A nanobody against ribosomal protein uL13, one trial at a time

The starting design is a nanobody modelled against large ribosomal subunit protein uL13, where it lies across a loop, the adjoining strand and nearby helices. All structures and binding effects here are computed, and only experiments could confirm them.

Target sequence: MQVVDGTNMIFGRLASQLAKRLMKGEEIHLINAEKVVIIGNPVQISQRYLTKRGLKHKGRPEKSPVWPKVPHMLVKRMVRGMLPRASSRGRDALKRLRVYTGNPKKLEAGMKIENASFDGSSKHITIHEICKSIGYSS

Starting design: QVQLVESGGGLVRTGGSLRLSCAASGSSFRLANVKWYRQAPGLQREWIATILLDGSVFYASSVEGRFTGSRENEETVYLYLNNLEPEDTAVYYCEVFVLSLLRYYWGQGTQVTVSS

Predicted complex (target, then binder):
């Protein structure tokens, strides 16, 4: 079991490393998922996730696929997209991933993924900010 | 609508200090992340600091150790400029992403002039 701290980690680089380790059979606990950073234009990123939340099913309104607005659920959904979903190997890899908003189980201080750290200079948005923009209240 | 105001600039001697502020006005306006930039005459705008909503602060190497950023609350952040040098002379701007409006805002800037 590895504990990974998502604070100020760039999502794309973080998630690719998580996916590799999950496919190798590692069990990973990602804490502070709300503090993970996506590099890019925050307006465009927020609007993309608003669109995903706003999708409607014709004929089945109650069954509209809704992207999660809770940070740990959103991050897990995003990592799912980086795993091979057509095989049991990819699905089993995703099951080895636990994602948390904050650190509710008080796990030991998590490791940081090398070369995934955000330096503050680039345009960005955090997972927390994305979630708030699509309806998360906390 | 939303107004950002930078303040606290002025004329100081080399080695002096100033406190800049970035404050928002407008109903229901709250600052999310705040970035500080500066633009010296004839140069491109330079990123100098980022203050996140949780109070974490990042600095450009040119100012690290001399400048300190802090968040007073969701409406106001500060940038403390210490050990100022003539090369720090610039107009200082804050840039804010406002979550409720999904927009970036810039202030009009505050002039900092450091005399030798």

Numbering runs sequentially along each chain, without an antibody scheme. In the binder's CDR1, N33 hydrogen-bonds to target H124, and K35 to the backbone of target G120 and S122. Framework W47 and CDR2 residues T50 and F58 gather around that same target loop. In CDR3, F97 and Y104 rest on the target helix around P42, while L99 lies against target E129 and K132. This design is our first reference, the best so far against which a trial is judged.

1. Q: For binding, is L to R at position 99 an upgrade or a downgrade? A: A large predicted downgrade. Binder L99 rests against target E129 and K132, and with arginine no reliable binding pose emerges. Pairing with the glutamate looks tempting, but leucine may suit the hydrocarbon stems of these side chains, while arginine may be repelled by the lysine.

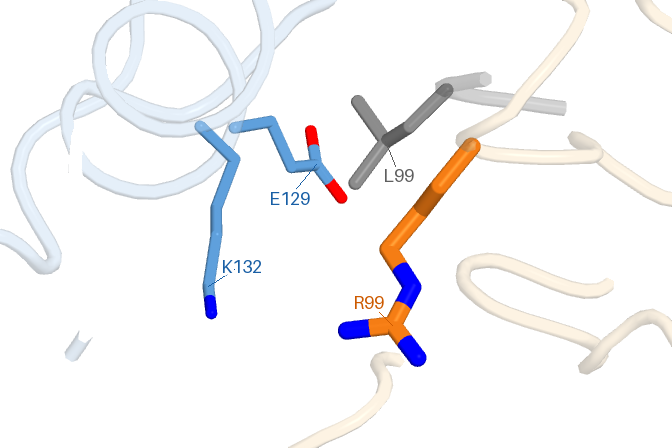
L to R at position 99, with the old side chain gray, the new one orange, and target E129 and K132 blue. Only one of the repeated predictions is pictured each time, with dashes for its possible hydrogen bonds; the text goes by what most predictions agree on, which may be fewer bonds.

2. Q: True or false: L to P at position 102, with Y to W at position 104, would outperform the reference. A: False; it is predicted to fall far short. Binder L102 only grazes the target's helices, and Y104 leans on target P42. The variant cannot be placed with confidence. Proline may distort CDR3, or tryptophan may be too bulky, but the effects cannot be separated.

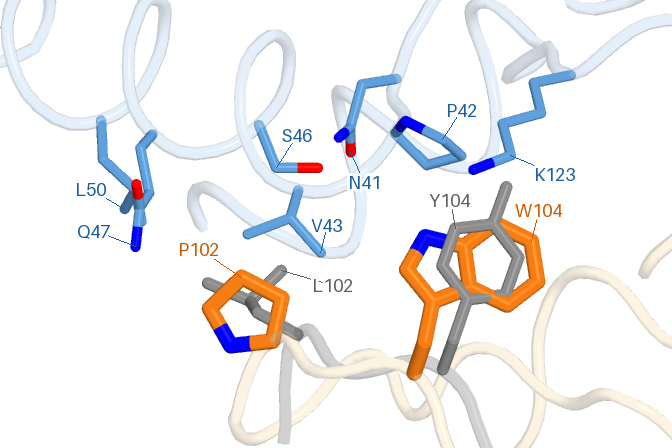
L to P at position 102 and Y to W at position 104, with target P42, V43, S46 and L50.

3. Q: In short, what is the expected effect of L to Y at position 102? A: It is expected to diminish binding. Leucine brushes target V43, S46, L50 and S133, whereas tyrosine settles against V43 and S46. Closer contact brings no benefit here, and the contacts do not explain the loss.

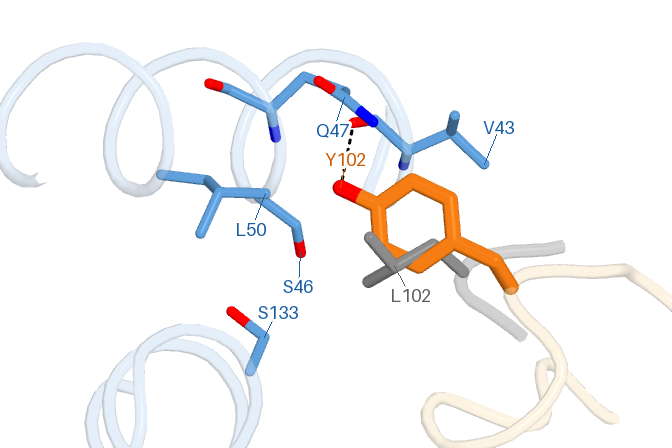
L to Y at position 102, with target V43, S46, L50 and S133.

4. Q: With K to T at position 35 and T to N at position 50, is binding increased, decreased or unchanged? A: Greatly decreased, by prediction. Binder K35 and T50 both hydrogen-bond to the target loop's backbone, and the variant finds no dependable pose. Threonine probably lacks lysine's reach, though the asparagine could also be responsible.

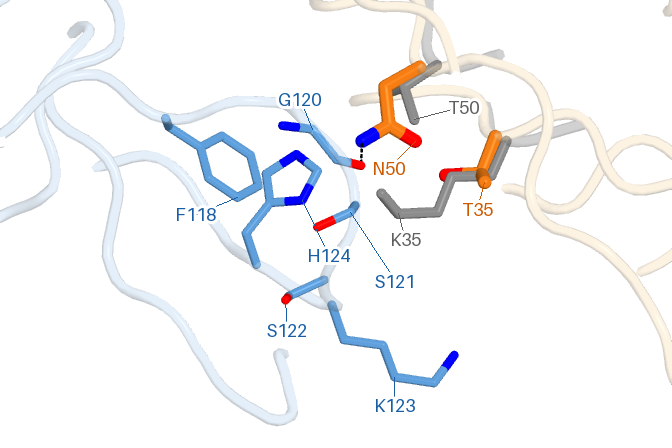
K to T at position 35 and T to N at position 50, with target G120, S121 and S122.

5. Q: What happens when the binder carries F to S at position 58? A: Predicted binding deteriorates sharply. The binder's phenyl ring covers target N8, F118, D119 and G120, and with serine the docking becomes uncertain. A small polar group presumably cannot replace that broad, flat surface.

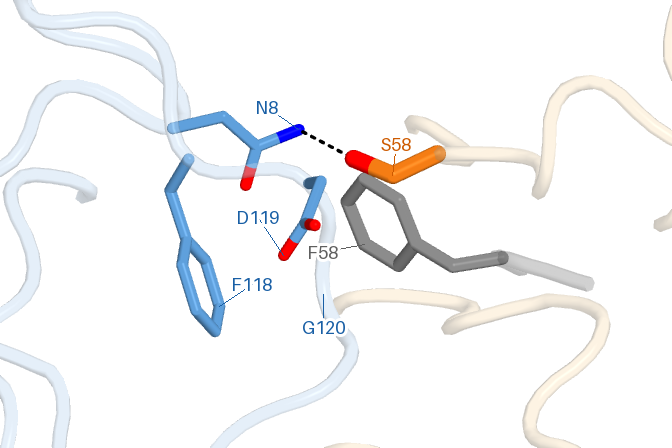
F to S at position 58, with target N8, F118, D119 and G120.

6. Q: How does A to R at position 32 affect the favourability of binding? A: It is predicted to stay about level, so the reference stands. In CDR1, A32 just skims target E129, while arginine brings its positive charge near target K132. Any benefit from the longer side chain may be offset by that repulsion.

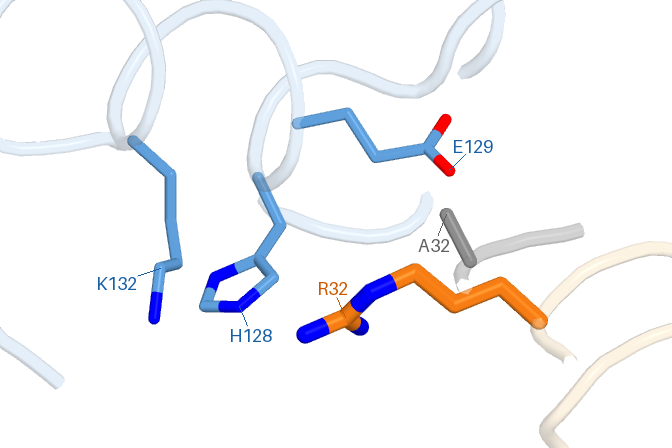
A to R at position 32, with target H128, E129 and K132.

7. Q: Is F to N at position 97 an upgrade or a downgrade? A: A predicted downgrade. Binder F97 sits on target P42 and V43, and the asparagine variant has no well-defined pose. This nonpolar patch probably favors a hydrophobic ring over a small amide that needs hydrogen-bond partners.

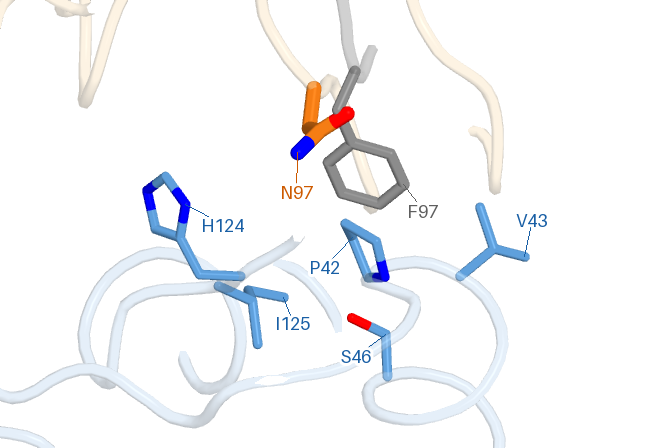
F to N at position 97, with target P42, V43 and I125.

8. Q: True or false: K to V at position 35, with D to N at position 54, would beat the reference. A: False; computed binding is much weaker. Valine's side chain cannot make binder K35's hydrogen bonds to the target loop, and no convincing complex emerges. Binder D54, in CDR2, has only glancing contact with the target's own K35. That makes position 35 the likelier cause, though neither mutation is tested alone.

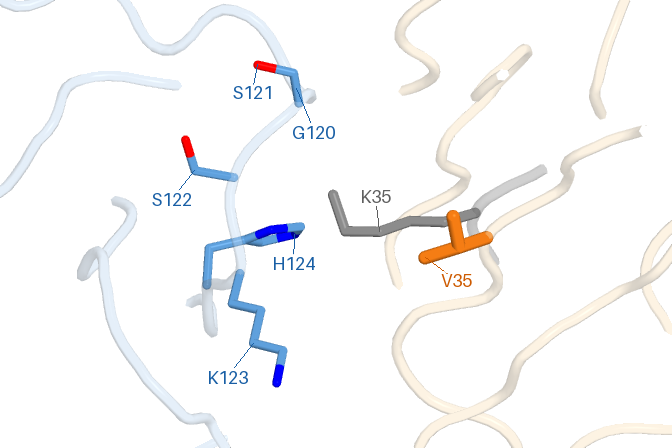
K to V at position 35, with target G120, S121 and S122.

9. Q: Briefly, what should we expect from F to R at position 58? A: It is expected to weaken binding. The ring lying over target N8 and the loop is removed, and the binder's placement becomes unreliable. Arginine is large, but its charge and flexibility may make it a poor substitute.

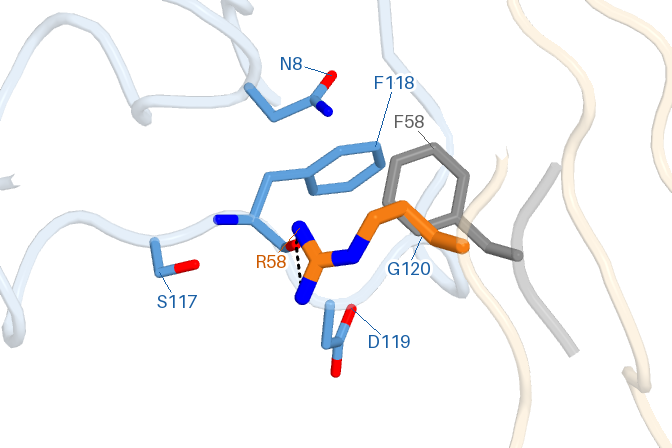
F to R at position 58, with target N8, F118, D119 and G120.

10. Q: Does S to A at position 56, with F to Y at position 58, leave binding increased, decreased or unchanged? A: Strongly decreased, as modelled. Binder S56 scarcely meets target N8, whereas F58 lies firmly against it and the loop. The variant has no trustworthy pose. Tyrosine's hydroxyl may fit badly there, although the alanine cannot be ruled out.

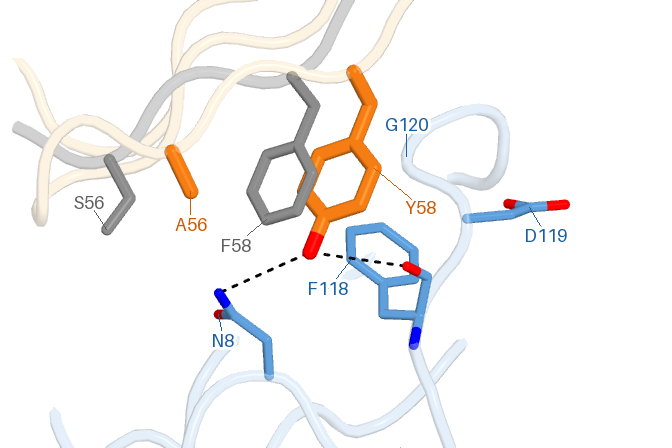
S to A at position 56 and F to Y at position 58, with target N8, F118, D119 and G120.

11. Q: What happens with K to R at position 35 and L to F at position 102? A: Binding is predicted to deteriorate. Binder K35 bonds to the target loop and L102 skirts the helices; with both replaced, the pose is uncertain. Arginine keeps the charge but may miss lysine's geometry, and a ring at position 102 may be unwelcome, as trial 3 suggests.

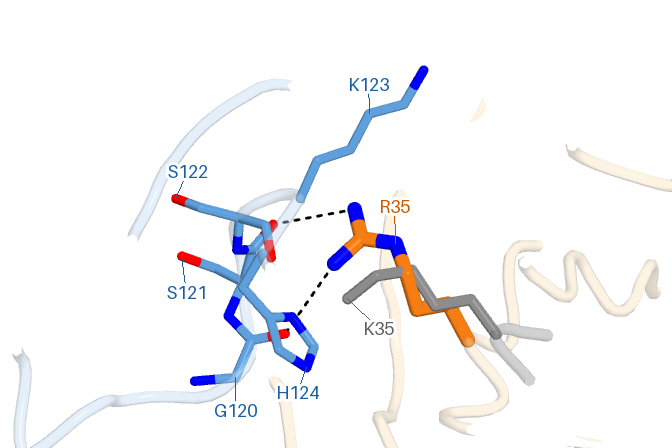
K to R at position 35, with target G120, S121 and S122.

12. Q: How does Y to R at position 104 affect the favourability of binding? A: It goes down steeply in the prediction. Binder Y104 rests on target P42, and arginine leaves no clear binding arrangement. A charged group is plausibly a poor match for this nonpolar spot.

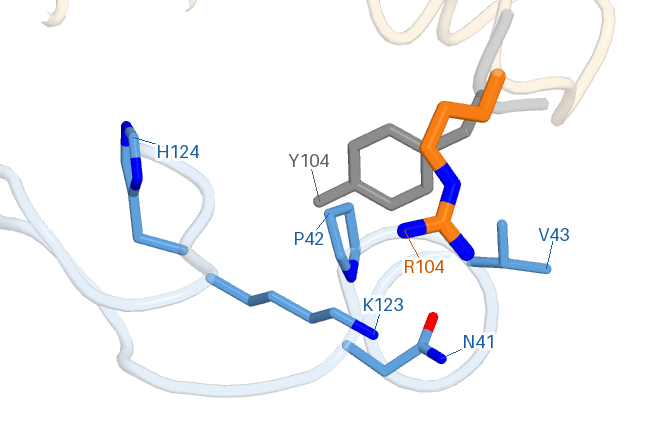
Y to R at position 104, with target P42, V43 and K123.

13. Q: Is N to T at position 33, with L to R at position 101, an upgrade or a downgrade? A: A predicted upgrade, and both mutations enter the reference. Where binder N33 hydrogen-bonds to target H124, T33 bonds to target E129, including through backbone. Binder A32 now rests on E129 too, binder K35 trades its bond to target G120 for one to the S121 backbone, and binder R30 comes near the like-charged target K132. Position 101 in CDR3 makes no lasting contact either way, so threonine seems the likelier contributor, but the trial does not isolate it.

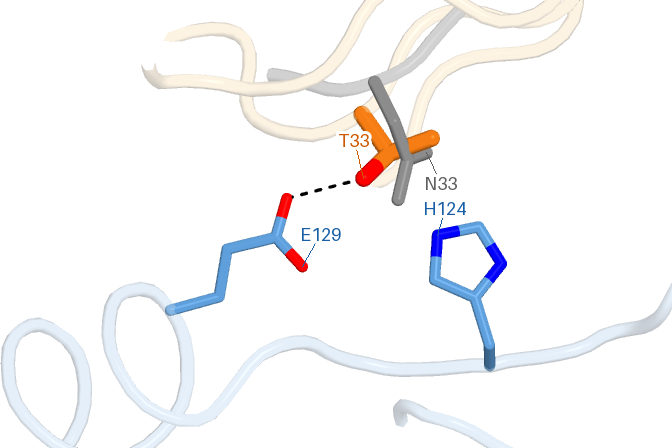
N to T at position 33, with target H124 and E129.

14. Q: True or false: S to G at position 56 would outperform the reference. A: True, by prediction, and glycine is carried forward. Neither residue holds a steady contact with the target. Nearby, binder D54 gives up a salt bridge with target K35 to lie against target H128 and hydrogen-bond to it, while binder Y104 loses contact with target V43. Glycine's backbone freedom may let CDR2 settle differently.

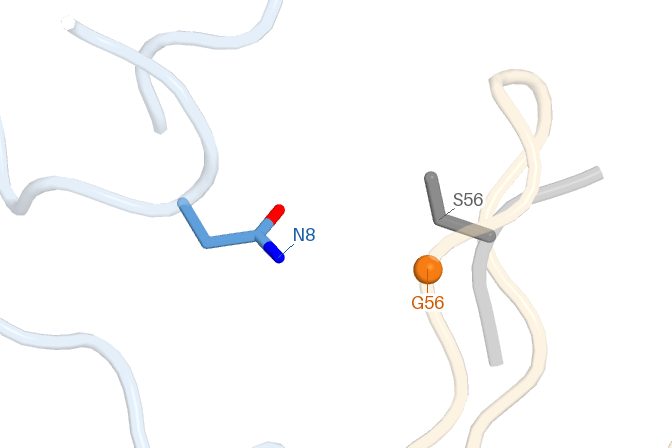
S to G at position 56, with target N8.

15. Q: What is the expected effect of F to I at position 58? A: It is expected to diminish binding greatly. Isoleucine still meets target N8, F118 and G120 but loses D119, and binder D54 loses its hold on target H128. Hydrophobicity alone seems insufficient, so the ring's shape probably matters.

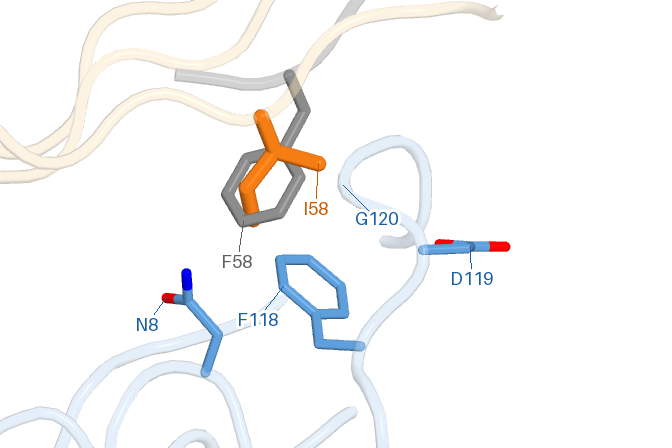
F to I at position 58, with target N8, F118, D119 and G120.

16. Q: With Y to L at position 104, is binding increased, decreased or unchanged? A: Increased, as computed, and leucine joins the reference. Tyrosine rests on target P42, whereas leucine engages both P42 and V43. Binder L102 also settles against target S133, while binder L53 leaves target H128. A branched, nonpolar side chain appears to fit this patch better.

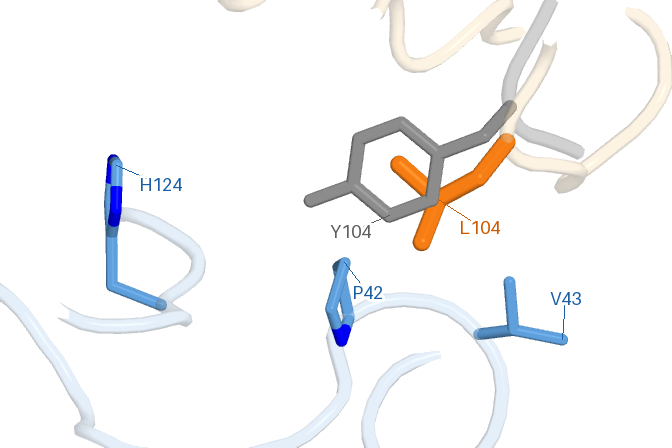
Y to L at position 104, with target P42, V43 and H124.

The best design overall comes from trial 16 and is predicted to bind far better than the start. It carries N to T at position 33, S to G at position 56, L to R at position 101 and Y to L at position 104.

Final design: QVQLVESGGGLVRTGGSLRLSCAASGSSFRLATVKWYRQAPGLQREWIATILLDGGVFYASSVEGRFTGSRENEETVYLYLNNLEPEDTAVYYCEVFVLSRLRLYWGQGTQVTVSS

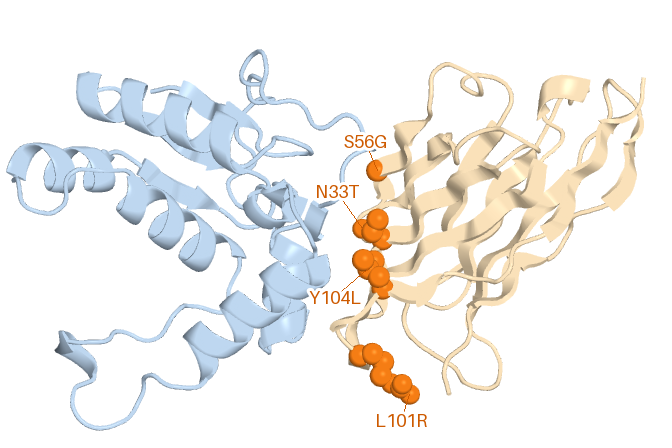
The final complex, with the target pale blue, the binder pale orange, and side chains that differ from the start as orange spheres.

So what does this target want? At its loop around G120, the predictions favor hydrogen bonds to the backbone from binder K35, W47 and T50, with phenylalanine at position 58 lying alongside. At target P42 and V43, they favor hydrophobic partners: phenylalanine at binder position 97 and leucine at 104. Along the target helix from H128 to S133, they favor a mixture of hydrogen bonds from binder T33 and D54 and nonpolar contact from A32, L53, L99 and L102, with glycine at 56 perhaps helping CDR2 into place.

The predictions argue against replacing binder F58, even with another hydrophobic residue, and against arginine at 99 or 104, asparagine at 97 and tyrosine at 102. They also favor keeping binder K35, although that evidence comes only from paired mutations.